# Substitutions in an antibody Fv against a MerR family regulator

The target is a MerR family DNA-binding transcriptional regulator from Actinomycetes, or possibly one domain of it: MGEVMQIGEVATRTELSLRSLRHWEEVGLLKPSGRTEGGFRLYTEADVDKILVIRRMKPLGFSIDEMKAVMSDLEVLDDPATDAAGRAASRERLVAVESDAEERRARLARQLEMADEFIGLLSARRT

The starting binder is an antibody Fv with heavy and light variable domains: VH: QVQLVQSGAEVKKPGASVKVSCKAFGYDFTNYAIHWVRQAPGQGLEWVGWIRPSWGNTNYAQKFQGRVTMTRDTSISTAYMELSRLRSDDTAVYYCARYRQLLGFDDIWGQGTMVTVSS VL: DIQMTQSPSSVSASVGDRVTIACRASESIGYALNWYQQRPGKAPQLLIYAARSLHSGVPSRFSGSGSGTDFTLTINSLQPEDFATYYCQQYDATPFTFGGGTKLEIK

The predicted pose of the binder on its target:
Amino acid sequence: MGEVMQIGEVATRTELSLRSLRHWEEVGLLKPSGRTEGGFRLYTEADVDKILVIRRMKPLGFSIDEMKAVMSDLEVLDDPATDAAGRAASRERLVAVESDAEERRARLARQLEMADEFIGLLSARRT
Amino acid sequence: QVQLVQSGAEVKKPGASVKVSCKAFGYDFTNYAIHWVRQAPGQGLEWVGWIRPSWGNTNYAQKFQGRVTMTRDTSISTAYMELSRLRSDDTAVYYCARYRQLLGFDDIWGQGTMVTVSS
Amino acid sequence: DIQMTQSPSSVSASVGDRVTIACRASESIGYALNWYQQRPGKAPQLLIYAARSLHSGVPSRFSGSGSGTDFTLTINSLQPEDFATYYCQQYDATPFTFGGGTKLEIK
Repeated sequence: MGEVMQIGEVATRTELSLRSLRHWEEVGLLKPSGRTEGGFRLYTEADVDKILVIRRMKPLGFSIDEMKAVMSDLEVLDDPATDAAGRAASRERLVAVESDAEERRARLARQLEMADEFIGLLSARRT
Repeated sequence: QVQLVQSGAEVKKPGASVKVSCKAFGYDFTNYAIHWVRQAPGQGLEWVGWIRPSWGNTNYAQKFQGRVTMTRDTSISTAYMELSRLRSDDTAVYYCARYRQLLGFDDIWGQGTMVTVSS
Repeated sequence: DIQMTQSPSSVSASVGDRVTIACRASESIGYALNWYQQRPGKAPQLLIYAARSLHSGVPSRFSGSGSGTDFTLTINSLQPEDFATYYCQQYDATPFTFGGGTKLEIK
């Protein structure tokens, strides 16, 4: 058994709040690999890797269901037992997700530009 | 403490084979692929291939296909790379590295194994 | 195979300088690009993954940018420990090819 850690260390490593991690478990997006006898959640490094992928999707505005679908397809590609048809289907869906993510990133970039313009307007009026 | 520890330096003649070992510590060996990367003296990095310890499946760069064999022994958390029909241009430091496939990078590298092929 | 072209092959710079290293892929790799640092006699170490993401423990003077085929590693305010060789690597498709490296030397 490799390294295991509890939710507090996970929160530190992922720079996420305890509330976010608990919420993701509650909605089925995250599942700890185990629990202590006292019921405390146990996470592996592999669980942390999954959390970090989810963390990258949140700023792009993906829904919980969209994030679950992405994680499922990534797991299919990681599973050596998946047949060629299943891998191809997952790969095709992930290509579409990449395109969608680029569009979402572009919207964030436009929002950032608008924020900079407003700050610039404020600065110009100070003179 | 997560680390990869490789076997010692080897000196071989052309036509021989070499088998380099890579022992994992401090993590679940079966959760991550092991990459093999080599570096000839004074040269850049060259990807040789990967092995996934869970099933033992592999992927080799075409350049090494037919000469390289990657294996593992999960009971001792050890990966192996064997390169056969050695030639002088196989002289290099051979690294193993832990590949975190969901994140797409090598985060822990072995110390490297110098393999020298000389006539 | 996806070819990775790094430039320059070497650069001389002084402590405090800003250095930019370029990496170009022969076909689009999206964001699937890593940057590694290798000090003489040592194994490579990850700096940047997914083109732009700073690996844990890496100083903020390092940054990555780009997508598709054109990528850049920038080092702001060089420190003595930054004199090393830098490699890009794509992980979009096997074989996971590296660039030829950029040696950063003290002037």

Binder residues carry the prefix H: or L: for the heavy or light chain, target residues have no prefix, and numbering is sequential along each chain. All structures and changes in binding come from computation, not from laboratory measurement.

The site is largely helical and rich in charged residues. Its acidic groups face the heavy chain: E45 forms a salt bridge with H:R98, D49 with H:R100, and D78 with H:R52. H:Y32 and H:Q101 add hydrogen bonds, H:L102 rests against K50, H:L103 against D49 and L52, and H:W55 against P80. The light chain meets basic residues, with L:Y49 hydrogen bonding to R56 and L:Y31 to R105.

Each mutant is made from and compared with the baseline, the best design so far.

## 1. H:R98H and H:Q101K

With H:R98H and H:Q101K in place, the target is predicted to be engaged far worse than by the baseline. In CDR-H3, H:R98 pairs with E45, while H:Q101 lies against D78 and hydrogen bonds to it. Histidine is shorter than arginine and mostly uncharged, and lysine lacks glutamine's amide. The mutant cannot be placed reliably on the target, and either substitution could be responsible.

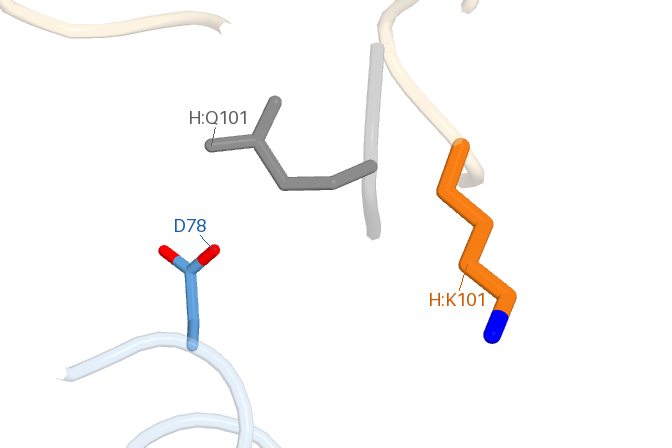
H:Q101K beside target D78, overlaid on the baseline pose, with the old side chain gray, the new one orange and the target blue. These views use one predicted model apiece and draw its polar contacts as dashes; only those that persist from model to model count as bonds in the text.

## 2. H:D28N and H:L102I

Here H:D28N and H:L102I are examined, and predicted binding is greatly diminished. H:D28, in CDR-H1, only grazes G2, whereas H:L102, in CDR-H3, leans on K50. Both changes look conservative, yet no dependable binding geometry emerges. Isoleucine branches nearer the backbone than leucine and may strain the loop, though its effect cannot be separated from that of H:D28N.

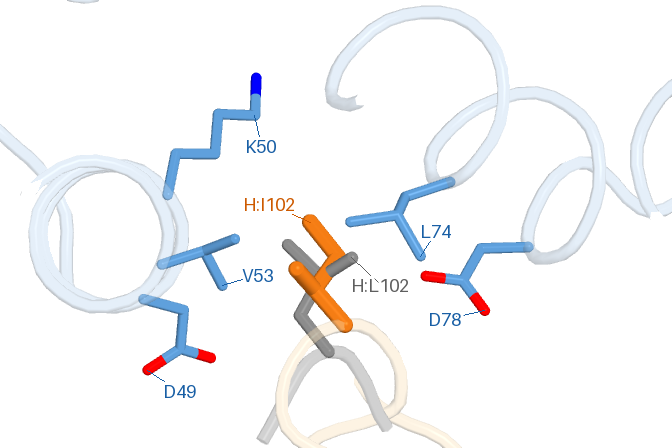
H:L102I among target D49, K50, V53, L74 and D78.

## 3. H:L102W and H:L103Y

The mutant carrying H:L102W and H:L103Y has a far looser modelled grip on the target. The original CDR-H3 leucines cover D49, K50 and L52 between them. Adjacent aromatic rings may be too bulky for this stretch of helix, but the mutant's placement is too uncertain to reveal a particular clash.

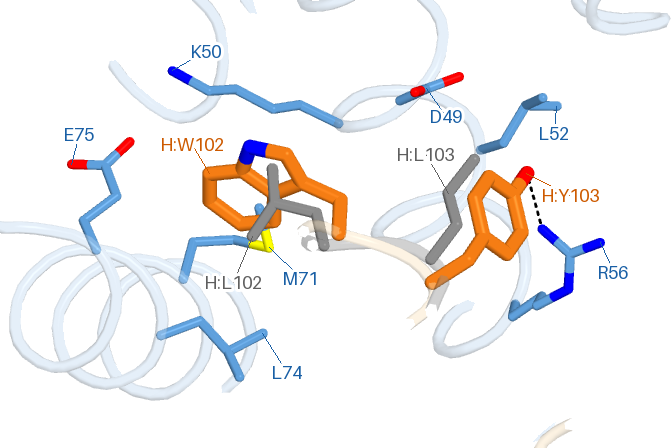
H:L102W and H:L103Y with target D49, K50, L52, R56, M71, L74 and E75.

## 4. H:L102Y

The computed effect of H:L102Y is roughly neutral for binding. Tyrosine keeps the leucine's contact with K50 and reaches on to V53 and L74, while H:Y32 gains packing against A46. There is evidently room for a ring at H:102, but broader contact does not by itself bring an advantage. The starting design remains the baseline.

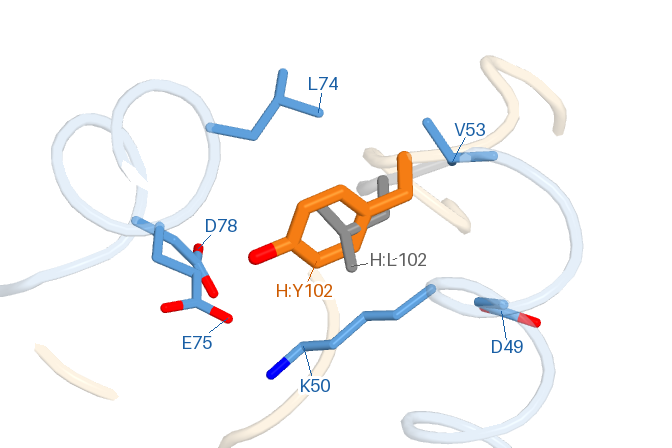
H:L102Y among target D49, K50, V53, L74, E75 and D78.

## 5. H:N31E and H:L102Y

Following H:N31E and H:L102Y, predicted affinity turns out higher. In CDR-H1, H:N31 scarcely reaches A46, whereas the longer glutamate lies against T44 and A46 and hydrogen bonds to T44. H:Y102 extends beyond K50 to L74, E75 and D78. Elsewhere, H:Y32 gains packing against E45 and A46, and H:L103 loses its contact with L52.

Since H:L102Y alone is neutral, the gain probably depends on the glutamate, acting independently or together with the tyrosine. Both substitutions enter the baseline.

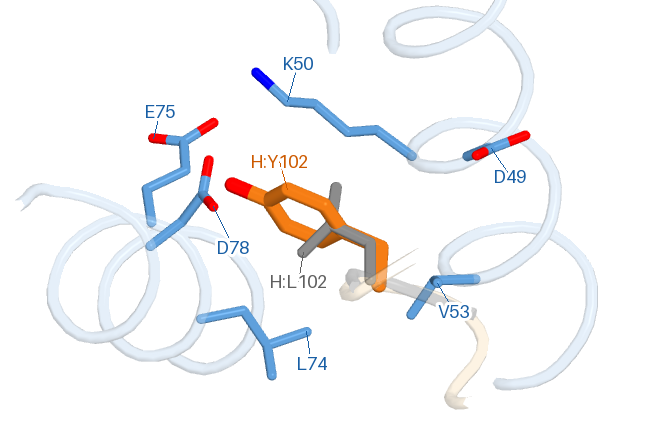
H:L102Y in the double mutant, with target D49, K50, V53, L74, E75 and D78.

## 6. L:Y49W

L:Y49W is a probable wash for predicted binding. The framework tyrosine hydrogen bonds to R56, and tryptophan instead rests against that residue. Aromatic faces associate well with arginine, so the new packing may compensate for the lost hydroxyl. The baseline keeps tyrosine.

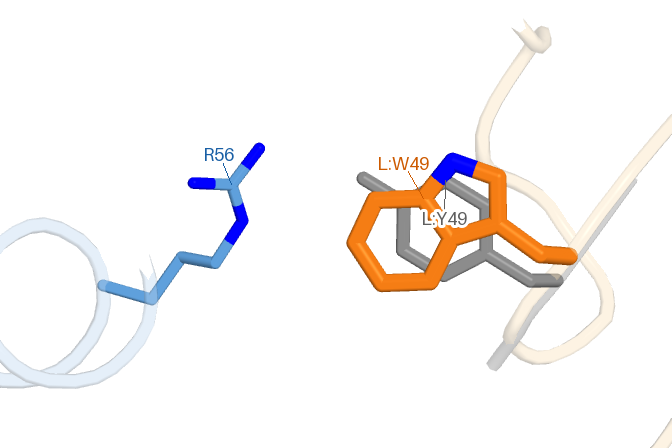
L:Y49W beside target R56.

## 7. H:Y102Q

With H:Y102Q in place, modelled engagement of the target is far worse than the baseline's. The tyrosine spreads across K50, L74, E75 and D78, but with glutamine the Fv finds no convincing position. This single substitution isolates the importance of H:102. As both leucine and tyrosine are accepted, the position probably needs nonpolar surface to lay against L74 or the hydrocarbon portion of K50.

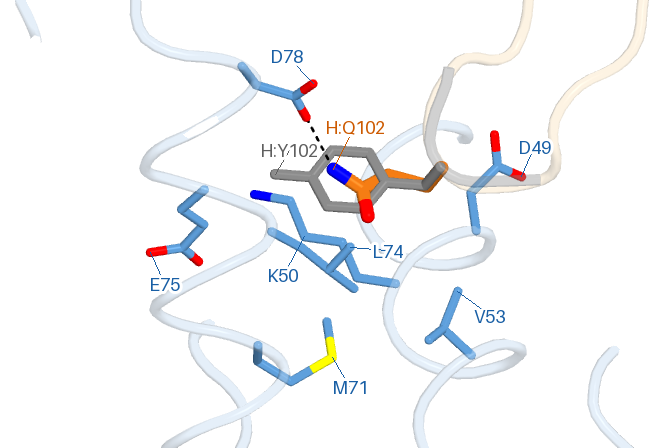
H:Y102Q among target D49, K50, V53, M71, L74, E75 and D78.

## 8. L:Y31L

Here L:Y31L is examined, and it diminishes predicted binding. In the current baseline this CDR-L1 tyrosine only brushes E98, E102 and R105, and leucine makes no consistent contact at all. Such light contacts do not fully explain the loss, although a long ring with a polar tip plausibly suits this charged surface better. The tyrosine stays.

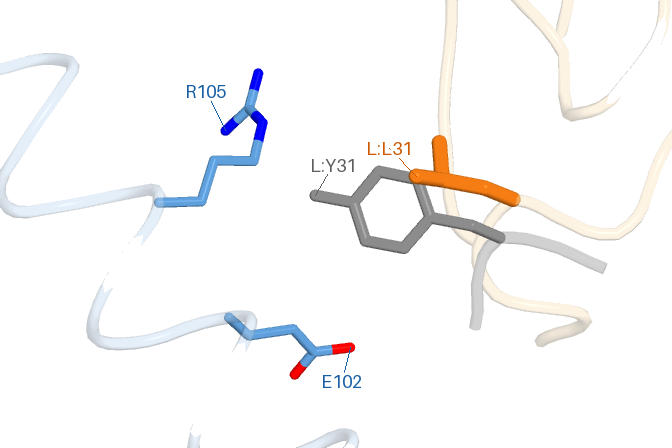
L:Y31L near target E102 and R105.

## 9. H:R52G and H:Y102D

The mutant combining H:R52G and H:Y102D is expected to grip the target more loosely, and its bound arrangement is unresolved. H:R52, in CDR-H2, holds D78 through a salt bridge, packing and a hydrogen bond to its backbone, and glycine has no side chain to offer. Aspartate at H:102 replaces the packing ring with a negative charge that would lie near E75 and D78. Either change could do harm, and neither is kept.

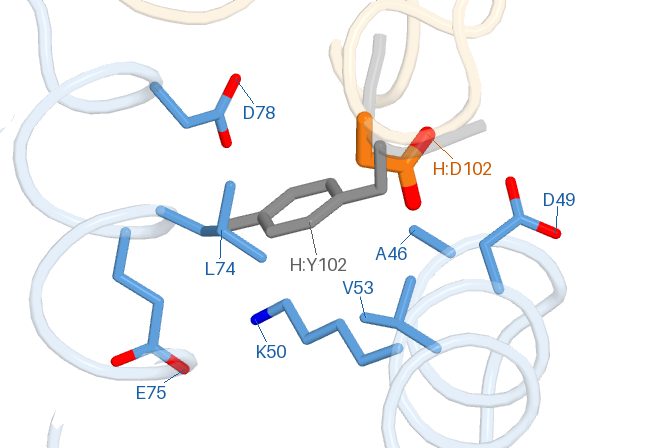
H:Y102D overlaid on the baseline pose, with target A46, D49, K50, V53, L74, E75 and D78.

## 10. H:D28I

The computed effect of H:D28I is favorable for binding. The aspartate merely skims M1 and G2, whereas isoleucine settles against T44, and H:R100 gains a salt bridge with E45. The benefit may come from nonpolar packing, from less negative charge beside an acidic patch, or from the added ion pair. H:D28I joins the baseline.

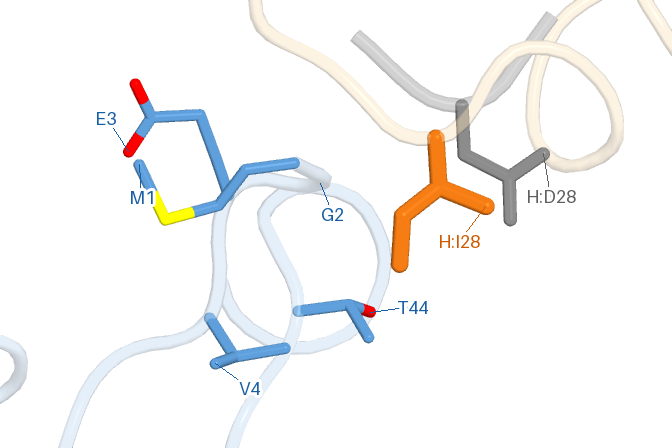
H:D28I with target M1, G2, E3, V4 and T44.

## 11. L:Y49Q

Predicted affinity following L:Y49Q turns out essentially unchanged. The tyrosine's hydrogen bond to R56 gives way to a glancing contact. Together with mutant 6, this suggests that the bond contributes little and that compensation by a ring is unnecessary. The substitution is not carried forward.

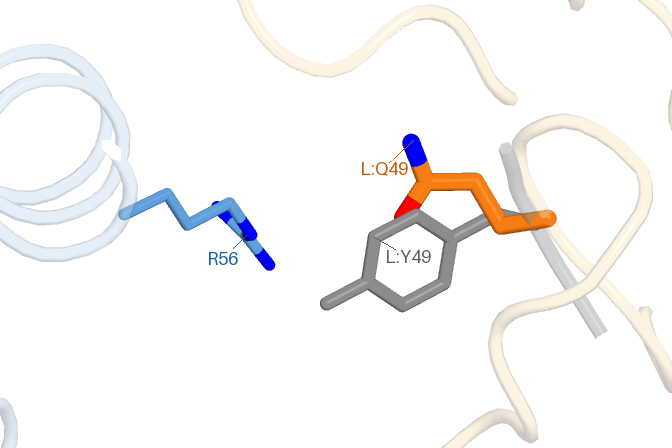
L:Y49Q beside target R56.

## 12. L:R52W

L:R52W probably makes little difference to modelled binding. The CDR-L2 arginine sits close to the similarly charged R105, and tryptophan replaces that apparent repulsion with packing. The contacts do not explain why no gain follows, though solvent may already screen the charges. The baseline retains arginine.

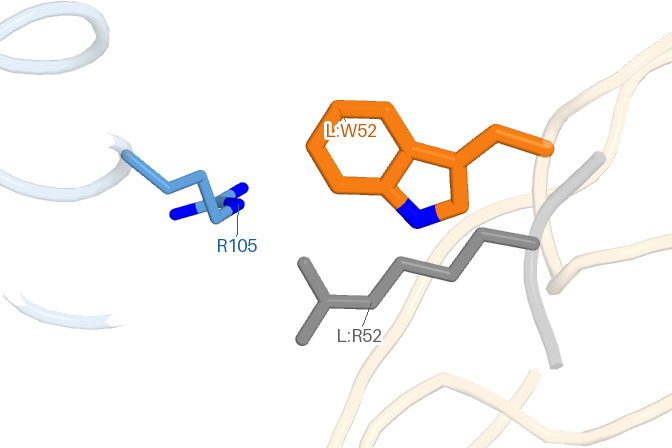
L:R52W beside target R105.

## 13. H:Y32I and H:R98Y

With H:Y32I and H:R98Y in place, the target is predicted to be engaged far less well. H:Y32, in CDR-H1, nestles against E45, A46 and D49, hydrogen bonding to D49 and to the backbone of E45 and A46. H:R98 supplies a salt bridge to E45. The substitutions remove the ring and hydroxyl at one position and the charge at the other, and no trustworthy complex results. Both affect the same acidic patch, but their separate costs are unknown.

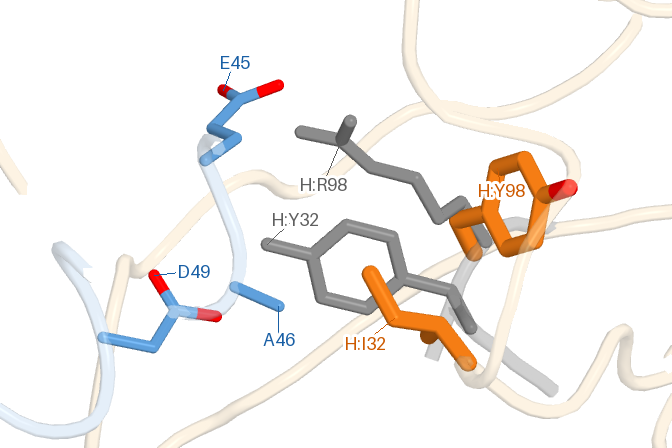
H:Y32I and H:R98Y overlaid on the baseline pose, with target E45, A46 and D49.

## 14. L:D92R

Here L:D92R is examined, and predicted binding is enhanced. The CDR-L3 aspartate has no stable partner on the target, while arginine forms a salt bridge with E98. Greater reach and reversed charge probably let this position make use of an acidic residue at the edge of the site. L:D92R enters the baseline.

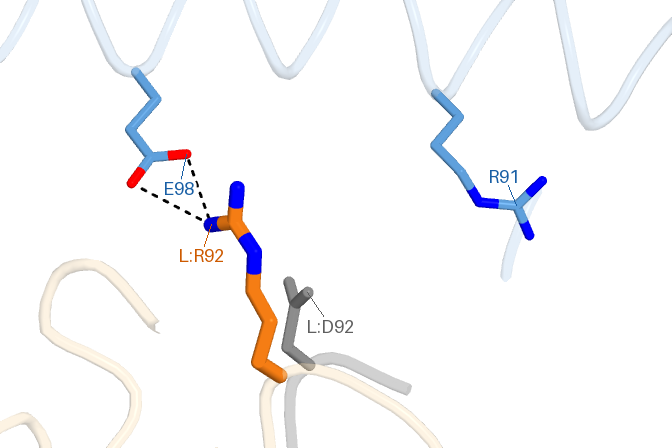
L:D92R near target R91 and E98.

## 15. H:W55F

The H:W55F mutant's modelled grip is about as tight as before. In CDR-H2, tryptophan covers P80 and A81, and the smaller phenylalanine retains only P80. An aromatic face against the proline ring may be sufficient, with A81 adding little. The baseline keeps tryptophan.

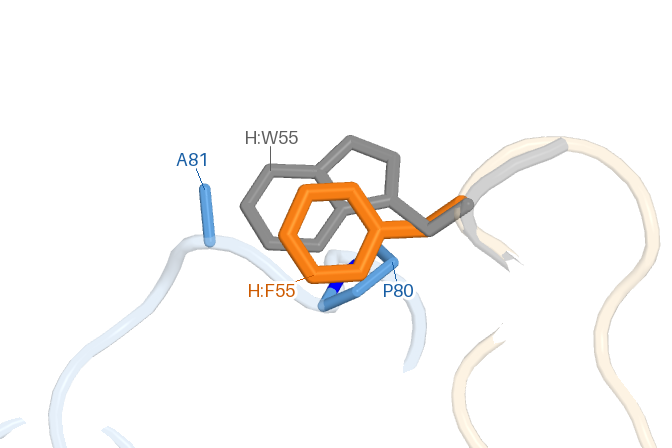
H:W55F beside target P80 and A81.

## 16. H:Y102V and H:L103D

The computed effect of H:Y102V with H:L103D is strongly unfavorable for binding. In the baseline, H:Y102 spans K50, V53, L74, E75 and D78, and H:L103 lies against D49 and L52. Valine is probably too short to cover the same surface, and aspartate would bring a like charge toward D49. The mutant has no well-defined placement, and the loss cannot be assigned to either change alone.

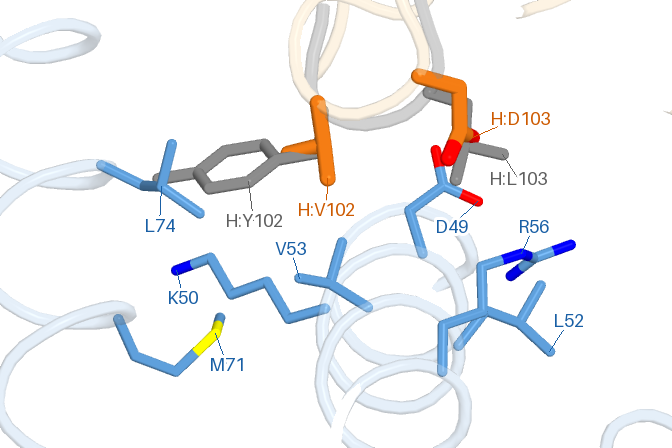
H:Y102V and H:L103D overlaid on the baseline pose, with target D49, K50, L52, V53, R56, M71 and L74.

## The final design and what the target favors

The best design is mutant 14, which carries H:D28I, H:N31E, H:L102Y and L:D92R: VH: QVQLVQSGAEVKKPGASVKVSCKAFGYIFTEYAIHWVRQAPGQGLEWVGWIRPSWGNTNYAQKFQGRVTMTRDTSISTAYMELSRLRSDDTAVYYCARYRQYLGFDDIWGQGTMVTVSS VL: DIQMTQSPSSVSASVGDRVTIACRASESIGYALNWYQQRPGKAPQLLIYAARSLHSGVPSRFSGSGSGTDFTLTINSLQPEDFATYYCQQYRATPFTFGGGTKLEIK

Its predicted binding is far better than that of the starting Fv, and its interface is modelled with moderate confidence.

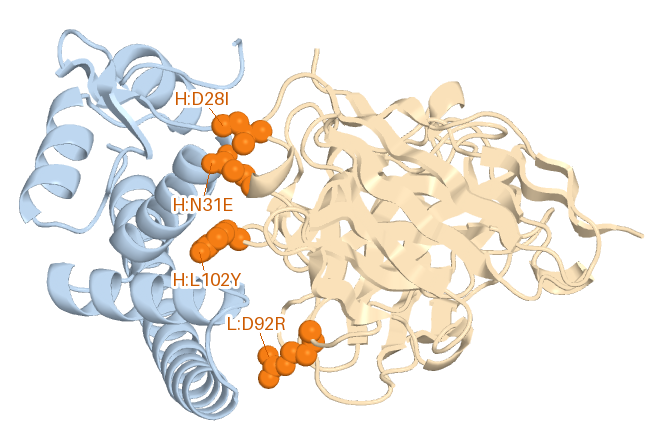
The final complex, with the target pale blue, the binder pale orange and the side chains that differ from the start as orange spheres.

The predictions favor a binder that meets the target's acidic residues with arginines and hydrogen bonding groups. H:R98, H:R100 and H:Y32 serve the patch around E45 and D49, H:R52 and H:Q101 hold D78, and L:R92 reaches E98. Of these, only L:R92 is supported by a single substitution; the case for the others rests on contacts or double mutants.

Between the acidic patches, the predictions favor nonpolar packing, with tyrosine or leucine at H:102 and leucine at H:103. Near T44 they favor isoleucine at H:28 and, alongside H:Y102, a hydrogen bonding glutamate at H:31. Tyrosine is preferred to leucine at L:31. Other positions are more permissive: L:49 accepts tryptophan or glutamine, L:52 tryptophan, and H:55 phenylalanine.

The clearest change to avoid is glutamine at H:102. The double mutants also caution against crowding H:102 and H:103 with large rings, placing short or acidic side chains there, or stripping away the partners of E45, D49 and D78.